The starting design is a nanobody (VHH) modelled against a YdcF family protein from Bacteroidota. Its CDR3 lies against target helices, while CDR2 and nearby framework residues meet a neighbouring surface made largely of loops.

Target sequence: MIHLIKPGFALMWSGFLYPIFAIFSCAYSSKASKRLYAEAATKKYDVIVVPGVPFEKDKWDHTMKGRIYWAKFLFDQGIAKNIMFSGSAVYTPFVEAKIMALYAEAIGIPKENVLTEEKAEHSTENIYYSYKKAKKLGFETVALASDPFQTKMLRKFTLKKVSPDIDLIPMVMDTVKKIEHLMKDPVIDAKQAYVSNFVSIAKRESFWKRLQGTMGHHINPSAY

Starting nanobody: EVQLVESGGGVVQPGGSLRLSCAASGFSSPPPQMYWYRQAAGIERELIARIMNDGDAEYVDSVKGRFTISRDNSENTMYLQMNSLRAEDTGLYYCAAVEVDLELPLSTEYWGQGTLVTVSS

Predicted complex (target, then binder):
């Protein structure tokens, strides 16, 4: 009996697994983002929640700009009736929600349709506190709108710990990148969002405590 | 070329009525939303009403119950019926609309020149 060929376990089994695992990521793909947007475009939302980004160097970064322009696109179509920006002064003395609201108004979103949630210090708190505030304001239909990474990372917490009725609308990154050069960079009065007596969360909380906060362990259910 | 042209402004006594029109031209499809803004002297332009292409309308509190926004998509015209006018309603009234590119997530804003409304005794 002749077994001259060794089992090619490394050749066969390794080859089958690599392509499959390489396509899974921590962010929504362009295809998934387009599908979620297409589903959302058949609906109207009383409010979309847009999580905050730290404000550094006296102007918005590409992450903040992208989230705000995605929100404007949803608003201009009539998909979102109102926009709620969420975030306190966390890593910088600027209240993230207020900064983003000033930019949103400066690019043409009516002030009357821009709302802020200013207590959240973590991404899980952004959606939890904004949902509670939205319900207190009498809003029924709520969506979470952010970049593909944050929207996907928040999916499980949002649907299981906040509400299964919250829709997810990740920005279509491929499309946003094509037009980024056409997007305005307005000047805002950032002093309106400044907090005196500020202490960064990085100085007042340990790494492990901040990690617990990102998991929703610091949520105050009575904040709203 | 996209154009918005307001008309119907004028002088009216308190408690009177006016109907503003905004004729829209040059849009490839009806805008998803159209707006009426108002600017009083020395004050920033403020939104007073907006209407979606399906007729869903929103108003600021100061005009609710007195003003009615409407649109006729077949004539590409938006209207603002203003009743029970007050001195505080005096200002320049602007029509605005947003053109949305469904293939690119970008919007273009268009503004009219404005029509003057004066409420005085």
């Amino acid at each position: 009996m002749i077994h001259l060929i060794k089992p090619g376990f490394a050749l066969m089994w390794s080859g089958f697994l690599y392509p499959i695992f390489a396509i899974f990521s921590c962010a929504y793909s362009s295809k998934a983002s387009k599908r979620l947007y297409a589903e959302a475009a058949t609906k109207k939302y009383d409010v979309i929640v847009v999580p905050g980004v730290p404000f550094e160097k006296d102007k918005w970064d590409h992450t903040m700009k992208g989230r705000i322009y995605w929100a404007k696109f949803l608003f201009d179509q009539g998909i979102a009736k109102n926009i709620m920006f969420s975030g306190s002064a966390v890593y910088t003395p600027f209240v993230e929600a207020k900064i983003m609201a000033l930019y949103a108004e400066a690019i043409g979103i009516p002030k009357e349709n821009v709302l802020t949630e200013e207590k959240a210090e973590h991404s899980t708190e952004n959606i939890y506190y904004s949902y509670k505030k939205a319900k207190k304001l009498g809003f029924e239909t709520v969506a979470l709108a952010s970049d593909p990474f944050q929207t996907k990372m928040l999916r499980k917490f949002t649907l299981k710990k906040v509400s299964p009725d919250i829709d997810l609308i990740p920005m279509v990154m491929d499309t946003v990148k094509k037009i980024e050069h056409l997007m305005k960079d307005p000047v805002i009065d950032a002093k309106q969002a400044y907090v005196s007596n500020f202490v960064s969360i990085a100085k007042r909380e340990s790494f492990w405590k901040r990690l617990q906060g990102t998991m929703g362990h610091h949520i105050n259910p009575s904040a709203y | 070329e996209v154009q918005l042209v307001e008309s119907g402004g004028g002088v009216v006594q308190p408690g009177g009525s006016l109907r503003l029109s905004c004729a829209a031209s040059g849009f490839s499809s009806p805008p998803p939303q159209m707006y009426w803004y108002r600017q009083a002297a020395g004050i920033e332009r403020e939104l007073i009403a907006r209407i979606m292409n399906d007729g869903d309308a929103e108003y600021v509190d100061s005009v609710k119950g007195r003003f009615t926004i409407s649109r006729d998509n077949s004539e590409n015209t938006m209207y603002l019926q203003m009743n029970s006018l007050r001195a505080e309603d005096t200002g320049l009234y602007y029509c605005a609309a947003v053109e949305v590119d469904l293939e690119l997530p970008l919007s273009t804003e268009y503004w009219g020149q404005g029509t003057l409304v004066t409420v005085s005794s």

Numbering runs sequentially along each chain, not by an antibody scheme. CDR3 reaches from target D76 to L182, CDR1 sits beside target F75 to G78, and CDR2 faces target K44 and K81. All structures and binding effects described here are computed predictions, not measurements. Each trial makes a replacement in the current lead, the best design so far.

## Trial 1: Position 107

Binder S107, in CDR3, rests against target D76 and hydrogen-bonds to it. What does S to N at position 107 do?

Result: Predicted affinity falls sharply, and the starting design remains the lead. The variant has no reliable modelled pose. Asparagine can also donate hydrogen bonds, but its larger amide may not fit where the small hydroxyl does.

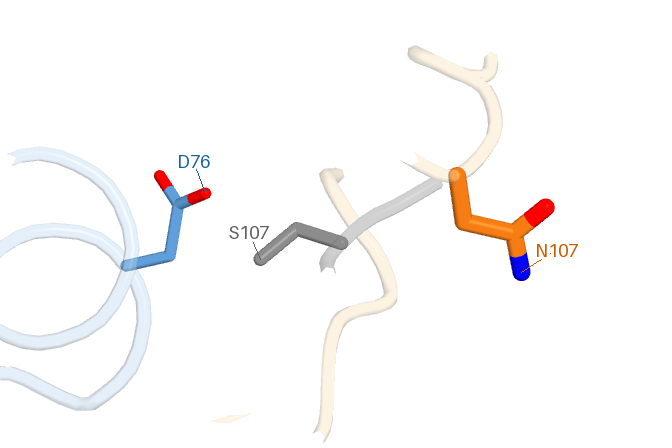
S to N at position 107 near target D76, overlaid on the lead's pose, with the old side chain gray, the new one orange and the target blue. Each close-up shows one of several predicted models, with close polar atoms joined by dashes; the discussion ignores those that don't recur across predictions.

## Trial 2: Position 52

In CDR2, M52 lies against target K44, G78 and K81. How does M to S at position 52 fare?

Result: The variant is predicted to bind much more weakly and is dropped. It cannot be placed on the target with confidence. Serine is probably too short and polar to cover the glycine and the hydrocarbon stems of the lysines.

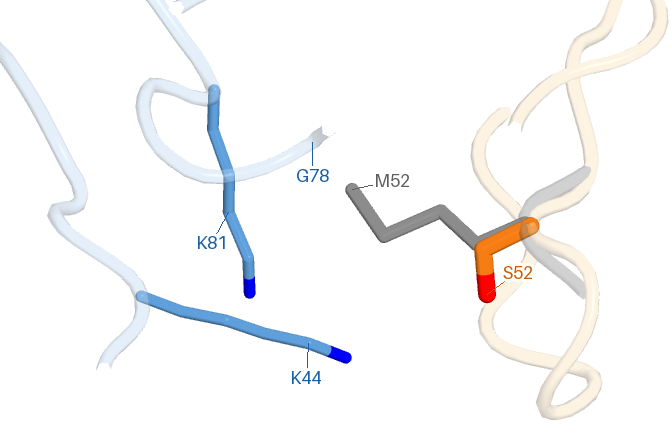
M to S at position 52, overlaid on the lead's pose, with target K44, G78 and K81.

## Trial 3: Position 106

L106 of CDR3 touches the target's helical residues I179 and L182. What follows from L to A at position 106?

Result: This replacement is predicted to impair binding severely, so leucine stays. No dependable pose emerges. A methyl group likely cannot reach the hydrophobic patch that leucine covers.

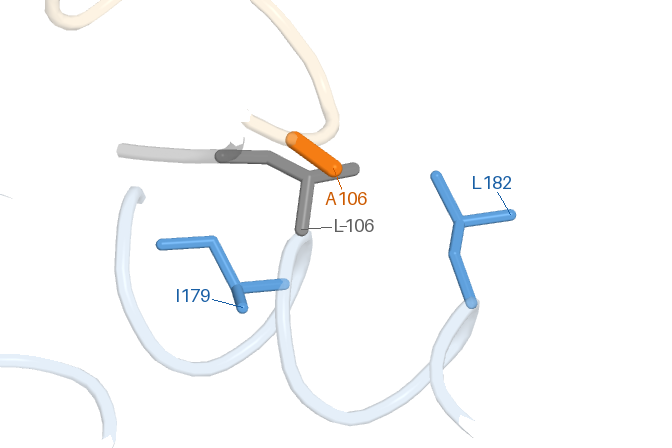
L to A at position 106, with target I179 and L182.

## Trial 4: Position 104

Binder L104, also in CDR3, contacts target I179. Does L to V at position 104 change the prediction?

Result: Predicted affinity is about the same, and the current lead stands. Valine still touches I179, suggesting that a shorter aliphatic side chain is enough here.

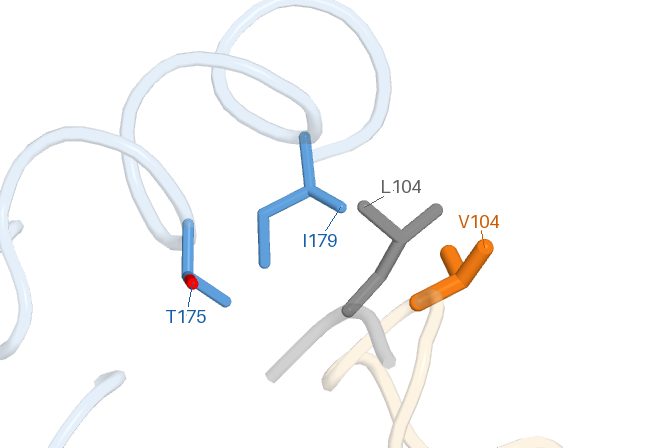
L to V at position 104, with target T175 and I179.

## Trial 5: Position 58

E58 in CDR2 only grazes target K81 and N113. What is the effect of E to R at position 58?

Result: The variant comes out far behind in the prediction and is set aside. Its placement is uncertain. A plausible cause is the charge reversal, which puts a long, positive side chain near the positive K81.

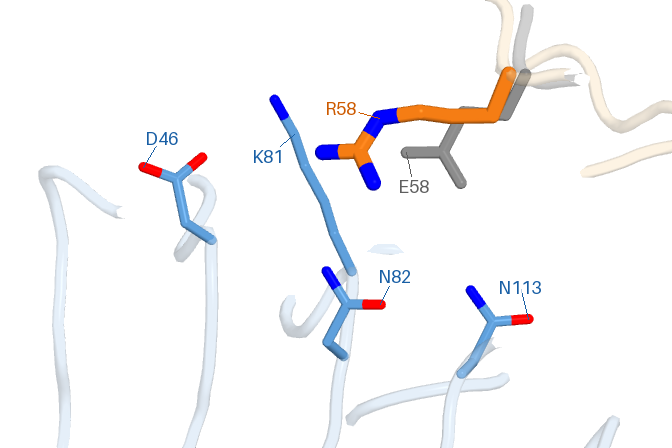
E to R at position 58, with target D46, K81, N82 and N113.

## Trial 6: Position 50

R50 of CDR2 leans on target F75 and hydrogen-bonds to the backbone of target K81. How does R to Q at position 50 compare?

Result: Predicted affinity falls steeply, and arginine is retained. The modelling finds no convincing pose. Glutamine, shorter and neutral, probably cannot both cover the ring and reach the backbone.

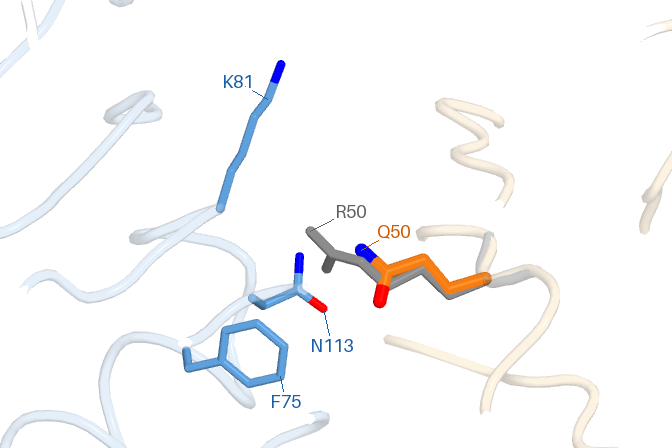
R to Q at position 50, overlaid on the lead's pose, with target F75, K81 and N113.

## Trial 7: Position 56

Binder D56, in CDR2, forms salt bridges with target K44 and K81. What happens with D to S at position 56?

Result: The two designs come out roughly level in the prediction, leaving the lead unchanged. Serine makes no consistent target contact, while binder L102 gains one with target Q77. The salt bridges may add little, as is common for charge pairs exposed to water, or the new contact may offset their loss.

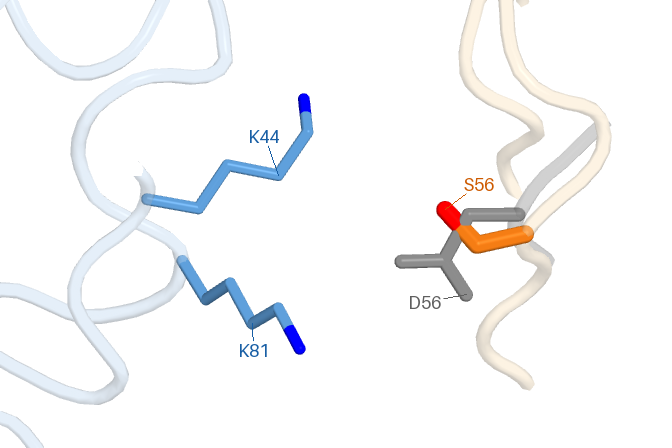
D to S at position 56, with target K44 and K81.

## Trial 8: Position 105

P105 in CDR3 sits among target W70, F73, T175, V176 and I179. What does P to F at position 105 do?

Result: The variant is predicted to bind more tightly and becomes the current lead. Phenylalanine keeps target W70, F73 and T175, and trades V176 and I179 for Y37 and V172. Binder L102 also picks up target Q77. The ring likely fills this aromatic, largely hydrophobic site more fully than proline.

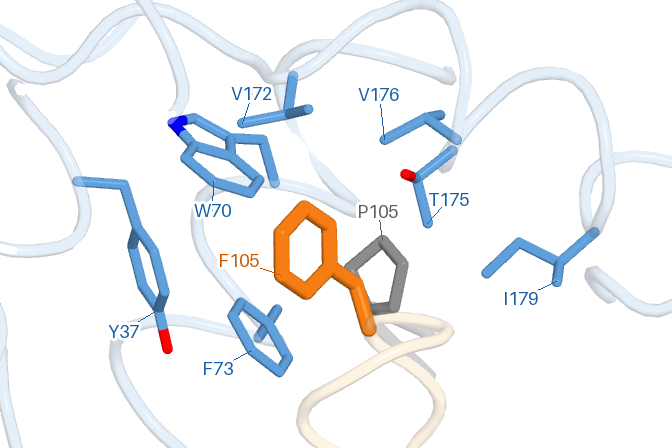
P to F at position 105, with target Y37, W70, F73, V172, T175, V176 and I179.

## Trial 9: Position 53

N53 of CDR2 has no consistent contact with the target. How does N to A at position 53 fare?

Result: Predicted binding is essentially unchanged, and the replacement is not carried forward. Alanine makes no lasting contact either, so this side chain seems to contribute little.

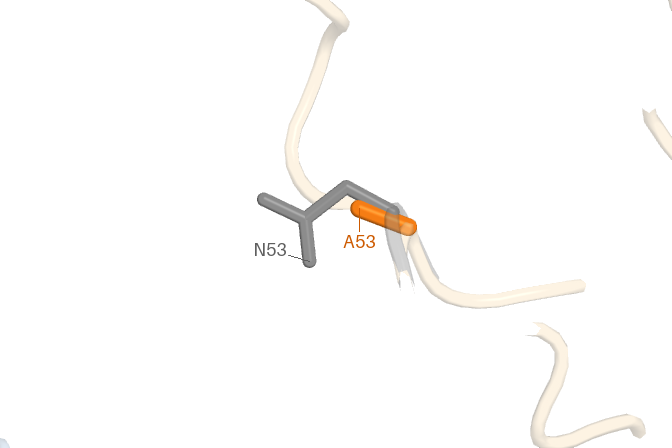
N to A at position 53, with no target residue near enough to show.

## Trial 10: Position 58

In the current lead, binder E58 hydrogen-bonds to target N113. What follows from E to G at position 58?

Result: The variant is predicted to bind more weakly, so glutamate stays. Glycine has no steady partner on the target. Binder R50 also loses its contacts with target F75 and the K81 backbone, and binder D56 loses its salt bridge to target K44. Together with the arginine trial, this suggests that glutamate supplies a suitable charge and helps hold its neighbours in place.

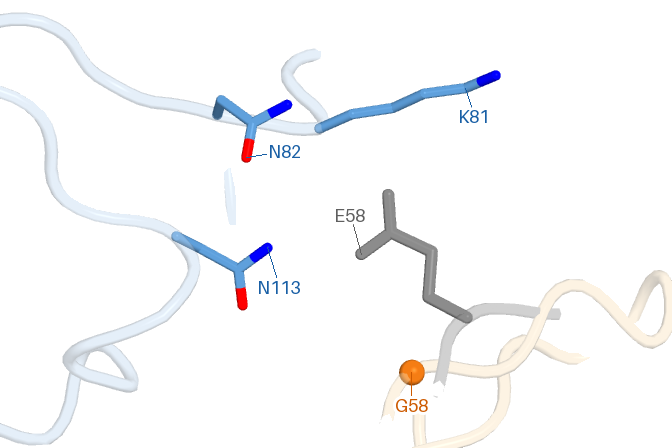
E to G at position 58, with target K81, N82 and N113.

## Trial 11: Position 104

Binder L104 now only brushes target T175 and I179. What is the effect of L to Y at position 104?

Result: Predicted affinity falls a long way, and the current lead is kept. Tyrosine lies against I179, but the nanobody shifts on the target. Since valine was tolerated in the starting design, the likely problem is a ring too bulky for the existing pose.

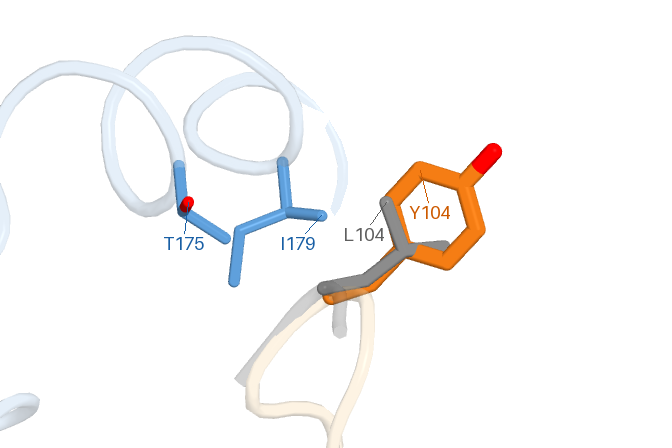
L to Y at position 104, with target T175 and I179.

## Trial 12: Position 50

Binder R50 still contacts target F75 and hydrogen-bonds to the K81 backbone. How does R to G at position 50 compare?

Result: Glycine is predicted to impair binding greatly and is not adopted. As with glutamine, no trustworthy pose appears. Both results point to a need for arginine's reach and its hydrogen-bonding tip.

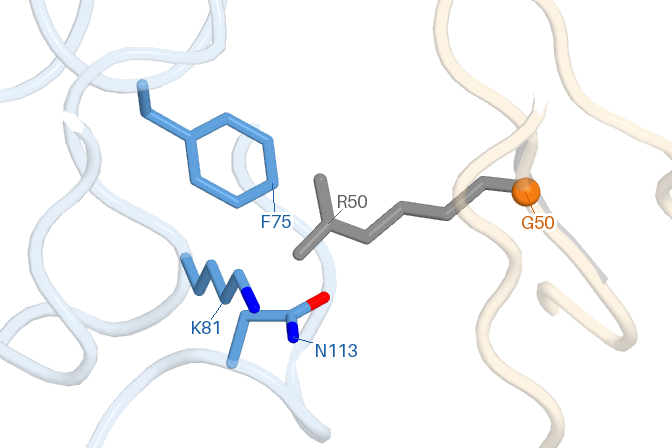
R to G at position 50, overlaid on the lead's pose, with target F75, K81 and N113.

## Trial 13: Position 52

In the current lead, binder M52 touches target K44 and G78. What happens with M to F at position 52?

Result: Predicted affinity rises, and this variant takes over as the lead. Phenylalanine rests on target G78 and K81. Binder Q33 gains contact with G78, R50 packs against K81, and E58 forms a salt bridge with K81, while binder V60 loses target E112. A broad nonpolar ring may cover this loop and settle the surrounding residues in a way that serine cannot.

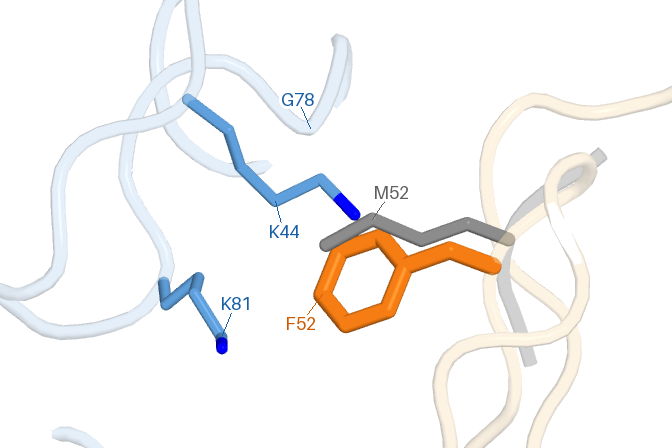
M to F at position 52, with target K44, G78 and K81.

## Trial 14: Position 109

E109 of CDR3 makes only glancing contact with target K72, I107 and G108. What does E to L at position 109 do?

Result: The variant comes out ahead in the prediction and becomes the current lead. Leucine itself just skims K72 and G108. The backbone of binder S107 gains a hydrogen bond to target K72, while binder E46 comes near the like-charged target E112. Binder V100 loses contact with target D76, and binder L102 with target F73 and Q77. These mixed changes do not clearly explain the gain.

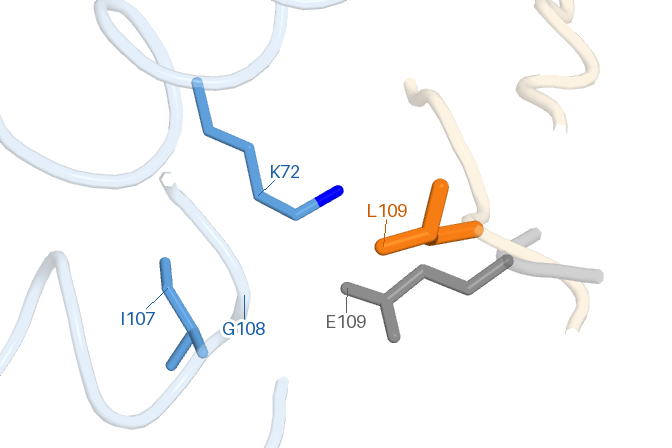
E to L at position 109, with target K72, I107 and G108.

## What the predictions favor

The best design carries P to F at position 105, M to F at position 52 and E to L at position 109. It is predicted to bind far more tightly than the start, and its interface is modelled with confidence.

Final nanobody: EVQLVESGGGVVQPGGSLRLSCAASGFSSPPPQMYWYRQAAGIERELIARIFNDGDAEYVDSVKGRFTISRDNSENTMYLQMNSLRAEDTGLYYCAAVEVDLELFLSTLYWGQGTLVTVSS

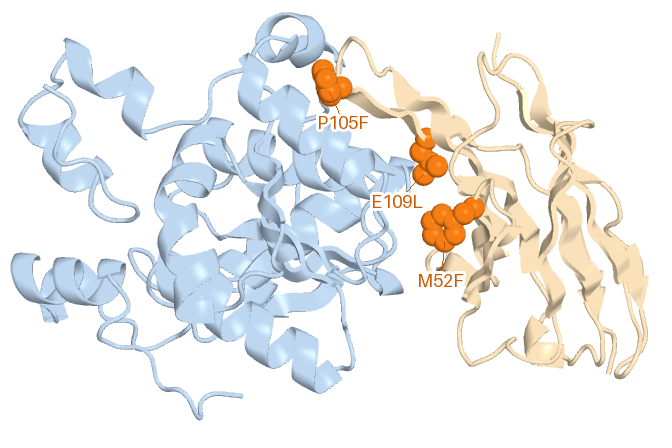
The whole final complex, with the target pale blue, the binder pale orange and the side chains that differ from the start as orange spheres.

Against the target's helices, the predictions favor an aromatic ring at binder position 105, a substantial hydrophobic side chain such as leucine at 106, and a small hydrogen-bonding serine at 107, facing target D76. Position 104 suits a modest aliphatic residue. Leucine is preferred to glutamate at 109, for unclear reasons.

Around target F75, G78 and K81, they favor arginine at binder position 50, a large nonpolar side chain at 52 and glutamate at 58. Positions 53 and 56 look more forgiving, though each is tested with only one replacement.

The predictions argue against shrinking the binder's side chains at 50, 52 or 106, putting arginine or glycine at 58, and adding bulk with tyrosine at 104 or asparagine at 107.